Engineer: A glutamate on a loop of the target, the transcription repressor NadR from the Terrabacteria group, faces the helix of a 72-residue minibinder.

The target sequence is MSAGSGDARREKIMGALRGSESPLSGAALAERCGVSRQVVVTDIALLRTRGEKIVSTNRGYVLIADGPPPRPARLFKCRHTAEQTVDELTCVVDLGGCVEDVFVNHRVYGKVSSELGISSRRDVERFMAELASGVSAPLMEVTSGYHFHHVSAGSEEALDEVERALSERGYLAEPTDYEAATFS

The starting binder is QLLARRRFIGGTVEVRQEGDHVYLTVTPDKPYSELSERERANVRAHRNYALQQILDRFGDSVEIDVHVEFAQ

Predicted complex (target, then binder):
């Protein structure tokens, strides 16, 4: 019979699992709840019986929360002129992609990157306005137009379409073996 | 046998099967403490999705060991 204290303890376990970036051991959960590890094992079993998706791993317990599938992403090495930036970004977002970042492999500084999050034409316009303000220069200017993007999309098929569209426009460049191994 | 590999902002996740064992490996692009909040959220989301797919595919049909490993 789950009384108030048992129900409260199981909700504390759920809160801990929801908030944790890492698996939580039975010992860690027992300590947090002030109970024996055996009580935690029973609590986990009860939570599973009510439908909670809790996985035992070699590092502890993980809660699998319901939610939409996360989006796949792909690395593209690009080369184009600064004037072609709007077309590059617009083609990606029109196909359902998000340009997650931009980075260059700088000869002196190594990887220099910025998070972008460009997923709509409005985002493209905002980004281009920031570049035009003169506050920051496009990263690719220091590498003769070469740069990299991670692009995410709702499916691998959408990423295939993005790749095809960028290729047709002549914006794709072949990564070196080092770049393919290191950045992808 | 590689069953799945997914690249995301912040890292990659791989699922491999070797006999009766399934291994989930999460490889961040940099030490986990140096990831941005967005990158950490992606790590969690992709880890959880891969675990869900492992459970959906294998359930109770075989003895499956799920291993979550973070590379430094």

How do they fit together?

Analyst: That glutamate is target E21. The binder's helix also reaches a hydrophobic patch at target V55, V62 and I64 and the acidic E100 and E115, while its fourth strand runs beside target T57, N58 and R59. All structures and binding changes here are computed predictions, with no laboratory measurement behind them.

Engineer: Each mutant is compared with the best design so far, the template. What does R to K at position 40, in the helix, do?

Analyst: The modelled interaction is essentially unchanged, so the template stays. Binder R40 only grazes target E21, and lysine finds no lasting partner, so there seems little to lose.

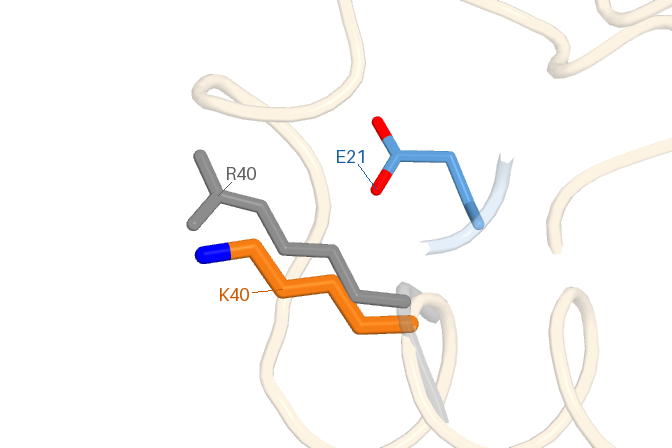
R to K at position 40 near target E21, with the old side chain gray, the new one orange and target residues blue. Here and below, any dashes link polar atoms that lie close in one sampled model; only those that persist from model to model count as bonds in the text.

Engineer: And R to K at position 47, further along the helix?

Analyst: It is computed to be neutral and is not kept. Binder R47 hydrogen-bonds to the backbone of target E21, whereas lysine hardly reaches that residue. The bond appears dispensable in this template.

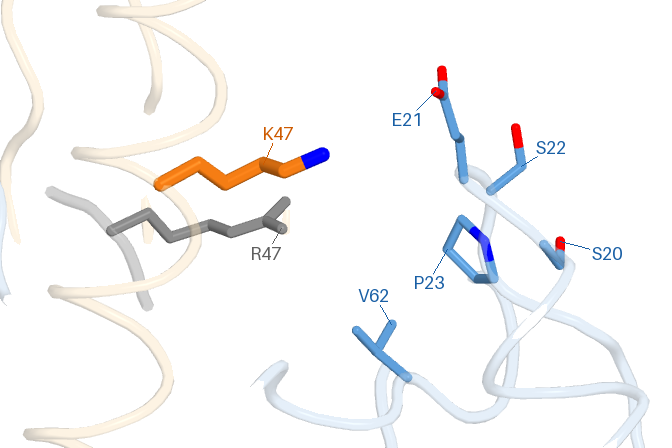
R to K at position 47, with target S20, E21, S22, P23 and V62.

Engineer: What about R to M at position 40?

Analyst: The prediction holds level, and arginine stays. Methionine rests against target E21, but trading a charge for this nonpolar contact brings no evident benefit.

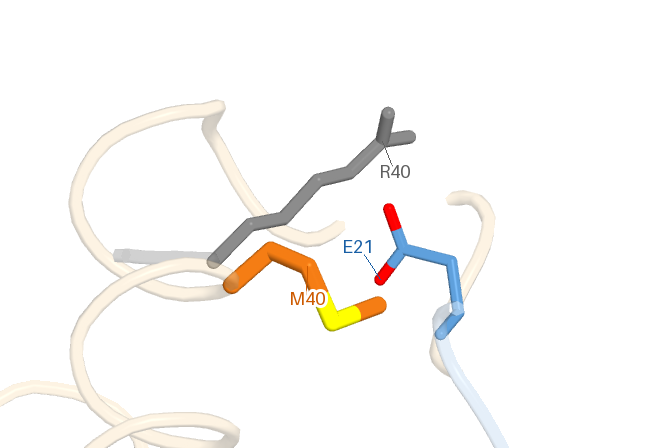
R to M at position 40, beside target E21.

Engineer: How does H to V at position 67, in the fourth strand, fare?

Analyst: The modelled interaction gets far stronger, and this mutant becomes the template. Histidine touches and hydrogen-bonds to target N58, while valine lies against target R59. Some backbone bonds along the strand disappear, but binder V43 now meets target E21, and binder R44 bonds to the backbone of target R18. Valine's branched side chain suits strands, so it may help the whole binder settle differently.

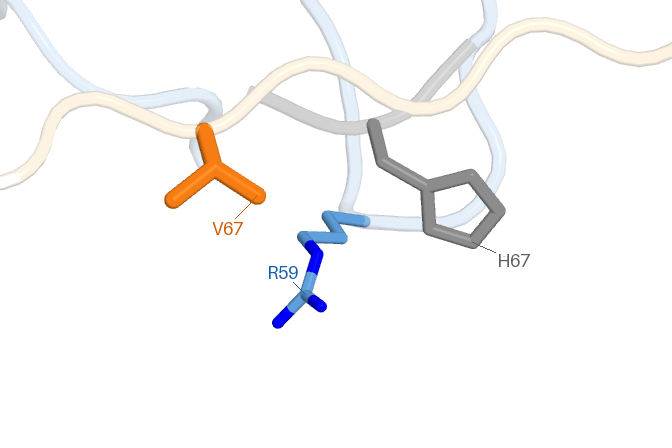
H to V at position 67 near target R59, with the old binder laid onto the new pose.

Engineer: What happens with E to Q at position 39, early in the helix?

Analyst: The computed result hardly moves, so the edit is left out. Glutamine removes a negative charge near target E115 and sits against that residue, as binder R38 now does too. The contacts don't explain why easing the repulsion gains nothing.

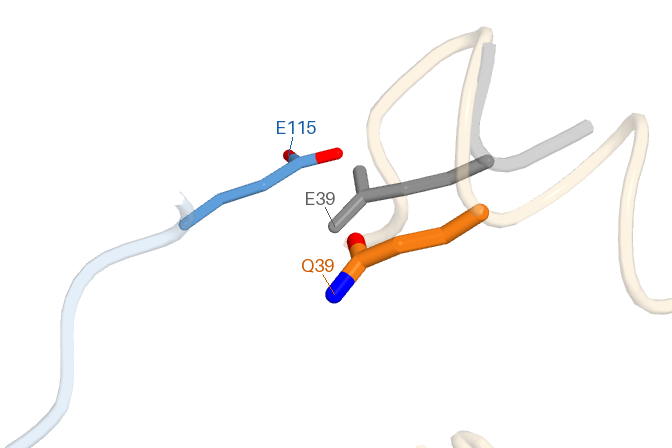
E to Q at position 39, beside target E115.

Engineer: And R to H at position 44, mid-helix?

Analyst: That is computed to be unfavorable, so R44 stays. The arginine forms a salt bridge with target E21, bonds to the backbone of target R18 and lies along G19 and S20. Histidine, shorter and mostly uncharged, only skims this stretch, probably for lack of reach.

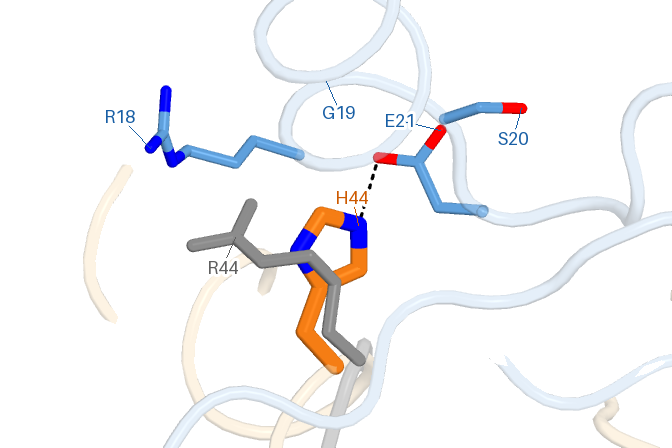
R to H at position 44, with target R18, G19, S20 and E21.

Engineer: What does N to R at position 42, also in the helix, give?

Analyst: A stronger modelled interaction, and a new template. Asparagine has no consistent contact, while arginine makes a salt bridge with target E100. A long, positive side chain plausibly spans the gap to this acidic surface.

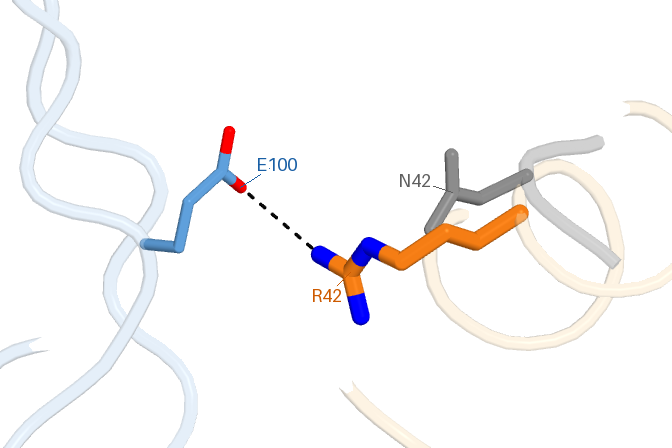
N to R at position 42, with target E100.

Engineer: How about Y to R at position 49, later in the helix?

Analyst: The modelled interaction gets weaker, and tyrosine is retained. Its ring lies against target P69 and P70, whereas arginine meets only P70. Prolines offer a nonpolar surface, probably a poor match for a charged group.

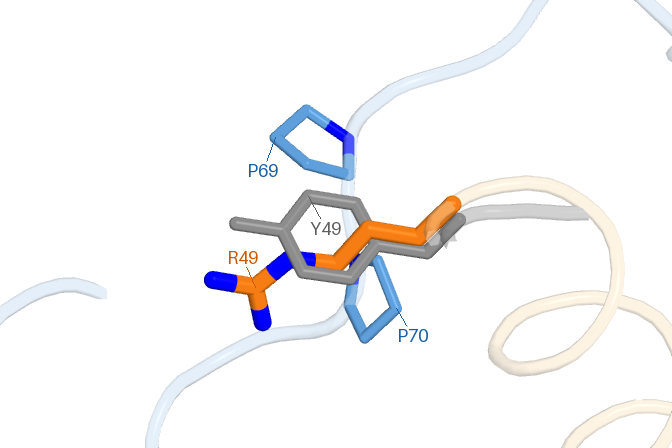
Y to R at position 49, beside target P69 and P70.

Engineer: And I to A at position 64, in the binder's fourth strand?

Analyst: It is computed to be highly unfavorable and is dropped. Binder I64 shares a backbone hydrogen bond with target N58, while alanine scarcely meets target T57 or N58. The helix also loses contacts with target E21, V62 and I64. Alanine has the same backbone groups, so isoleucine's bulk presumably holds the strand and helix in position.

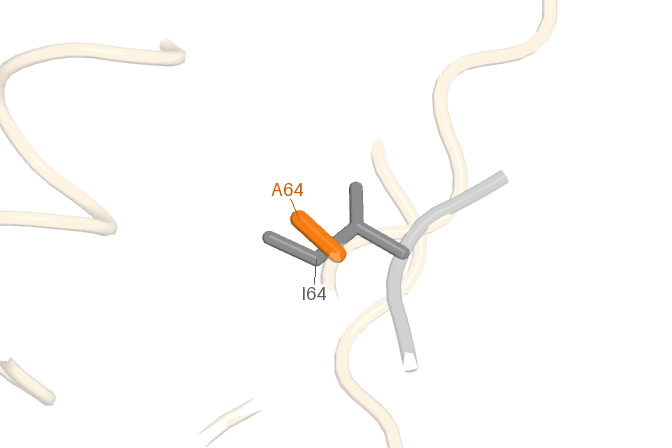
I to A at position 64, with no target residue close enough to be drawn.

Engineer: What comes of Y to L at position 49?

Analyst: No real change is predicted, and the template stands. Leucine, like arginine, keeps target P70 and gives up P69. That suggests nonpolar character matters more here than touching both prolines.

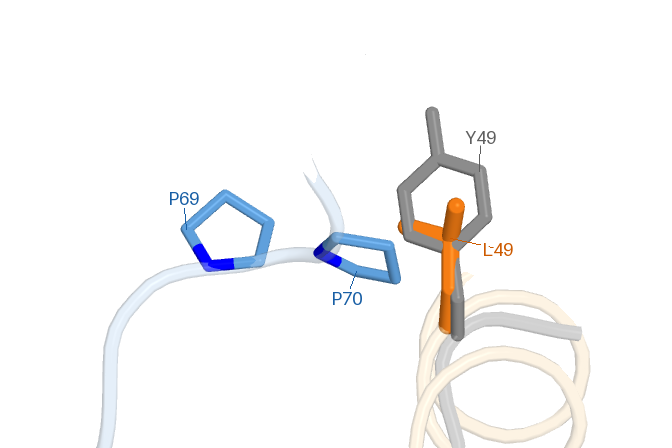
Y to L at position 49, beside target P69 and P70.

Engineer: What about I to S at position 9, in a binder loop?

Analyst: This mutant is computed to be unfavorable, so I9 remains. Isoleucine nestles against target A73, E100 and H150. Serine keeps H150 and adds a hydrogen bond to target D101, which apparently cannot repay the lost packing.

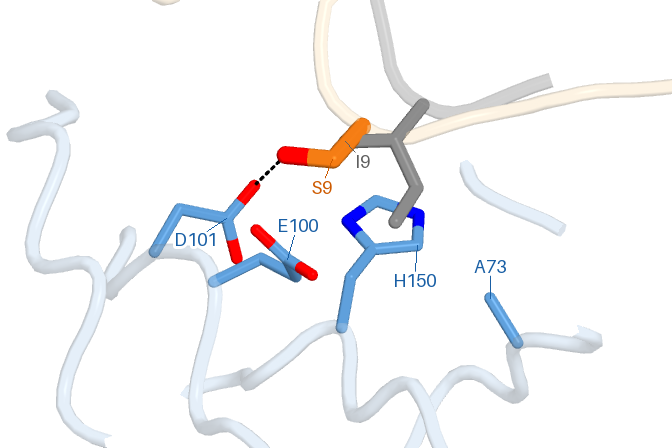
I to S at position 9, with target A73, E100, D101 and H150.

Engineer: And L to Y at position 55, toward the end of the helix?

Analyst: The modelled interaction gets much weaker, and leucine stays. It sits against target V55, whereas tyrosine moves over to target I64. Binder L51 also loses target V55, and binder R44 loses its bond to target R18. The larger ring may fit this patch poorly and displace the helix.

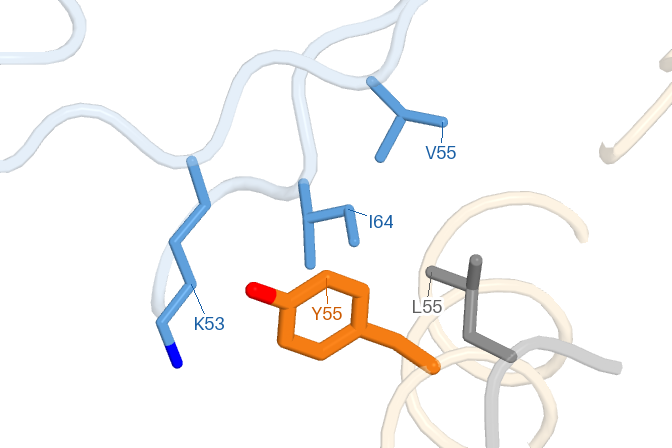
L to Y at position 55, with target K53, V55 and I64.

Engineer: How does F to N at position 70, in the binder's tail, compare?

Analyst: It comes out about even in the prediction and is not adopted. Phenylalanine leans on target E21, and asparagine has no stable contact. Binder Y32 picks up contact with E21, which may compensate.

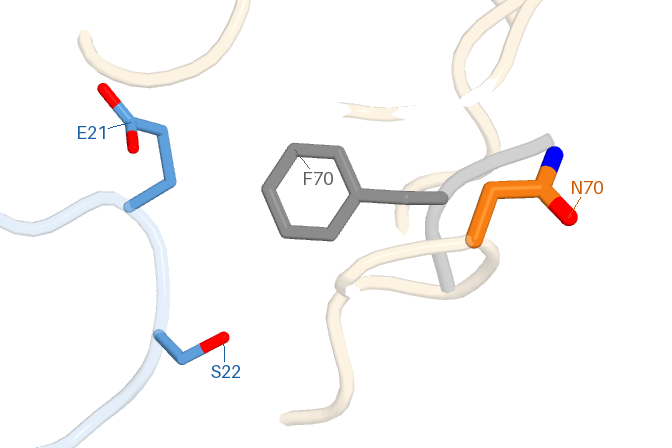
F to N at position 70, near target E21 and S22.

Engineer: What does R to K at position 44 do?

Analyst: The edit is computed to be very unfavorable, so the template is unchanged. Lysine bonds to the backbone of target S20, but lacks arginine's salt bridge to E21 and its bond to R18. Binder R40 and V43 lose target E21 as well. With histidine also weaker in the prediction, this site seems to need arginine's long reach and broad, hydrogen-bonding guanidinium group.

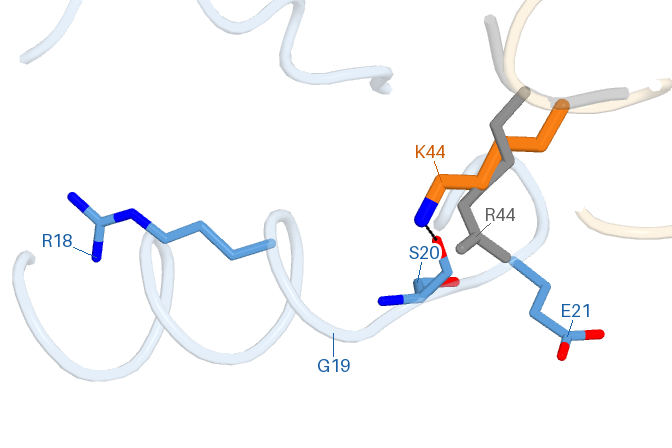
R to K at position 44, with target R18, G19, S20 and E21.

Engineer: And I to S at position 64?

Analyst: The modelled interaction gets far weaker, and isoleucine is kept. The backbone bond to target N58 goes, along with helix contacts to target E21 and R18. Serine is small, like alanine, which supports a structural role for hydrophobic bulk here.

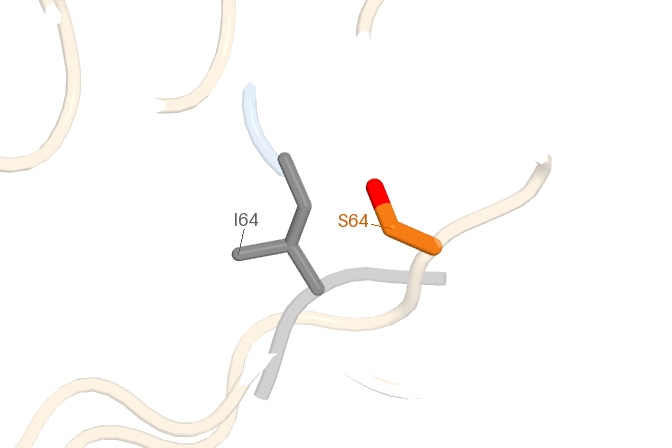
I to S at position 64, with the old binder laid onto the new pose and no target residue near enough to be drawn.

Engineer: What about R to H at position 42?

Analyst: It is computed to be unfavorable, so R42 stays. The salt bridge with target E100 dwindles to a glancing contact. Like the original asparagine, histidine probably lacks the necessary length and charge.

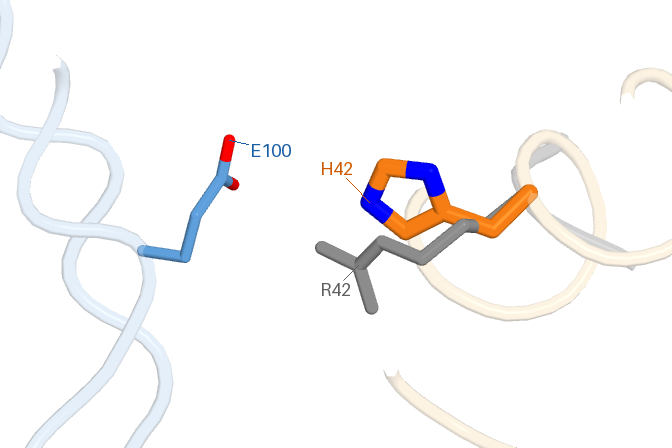
R to H at position 42, with target E100.

Engineer: How does E to Q at position 39 fare on the current template?

Analyst: Here the modelled interaction gets stronger, and the edit is carried forward. Glutamate presses against the like-charged target E115, while neutral glutamine only brushes it, so relief of repulsion is a likely reason. The same edit is neutral without binder R42, which suggests that its value depends on that arginine, though the contacts don't show how.

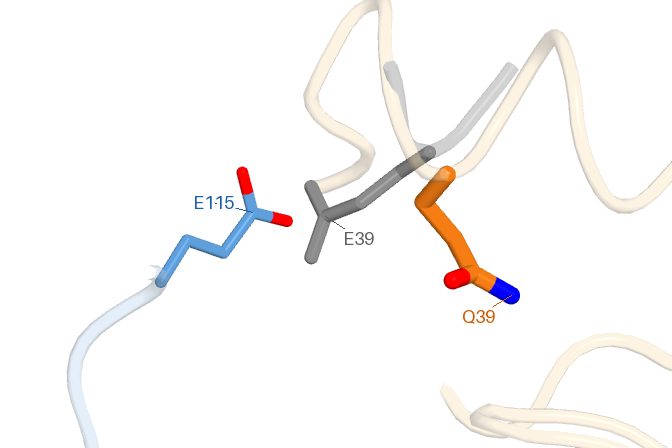
E to Q at position 39, beside target E115.

Engineer: Which design ranks highest overall?

Analyst: The one combining H to V at position 67, N to R at position 42 and E to Q at position 39. Its modelled interaction is far stronger than the starting binder's, and its interface is predicted with confidence.

Its sequence is QLLARRRFIGGTVEVRQEGDHVYLTVTPDKPYSELSERQRARVRAHRNYALQQILDRFGDSVEIDVVVEFAQ

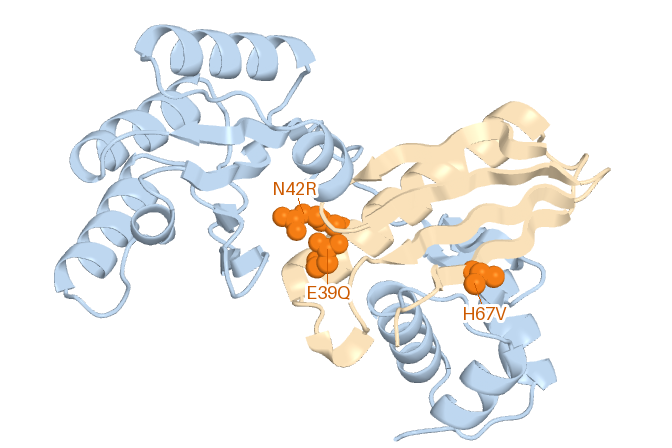
The whole final complex, with the target pale blue, the binder pale orange and side chains that differ from the start as orange spheres.

Engineer: So what does this target want from a binder?

Analyst: The predictions favor arginine at binder position 44, engaging target E21 and the backbone of R18, and arginine at 42, reaching target E100. With R42 present, they prefer neutral glutamine to glutamate at 39, near target E115.

They also favor hydrophobic side chains of suitable size: isoleucine at 9 against target A73 and H150, leucine at 55 on target V55, and tyrosine or leucine at 49 on target P70. In the fourth strand, they prefer isoleucine at 64, whose backbone pairs with target N58, and valine at 67 beside target R59. Binder positions 40, 47 and 70 tolerate the edits tried.

The computed results argue against lysine or histidine at 44, shorter side chains at 42, small ones at 9 or 64, arginine at 49, tyrosine at 55 and histidine at 67.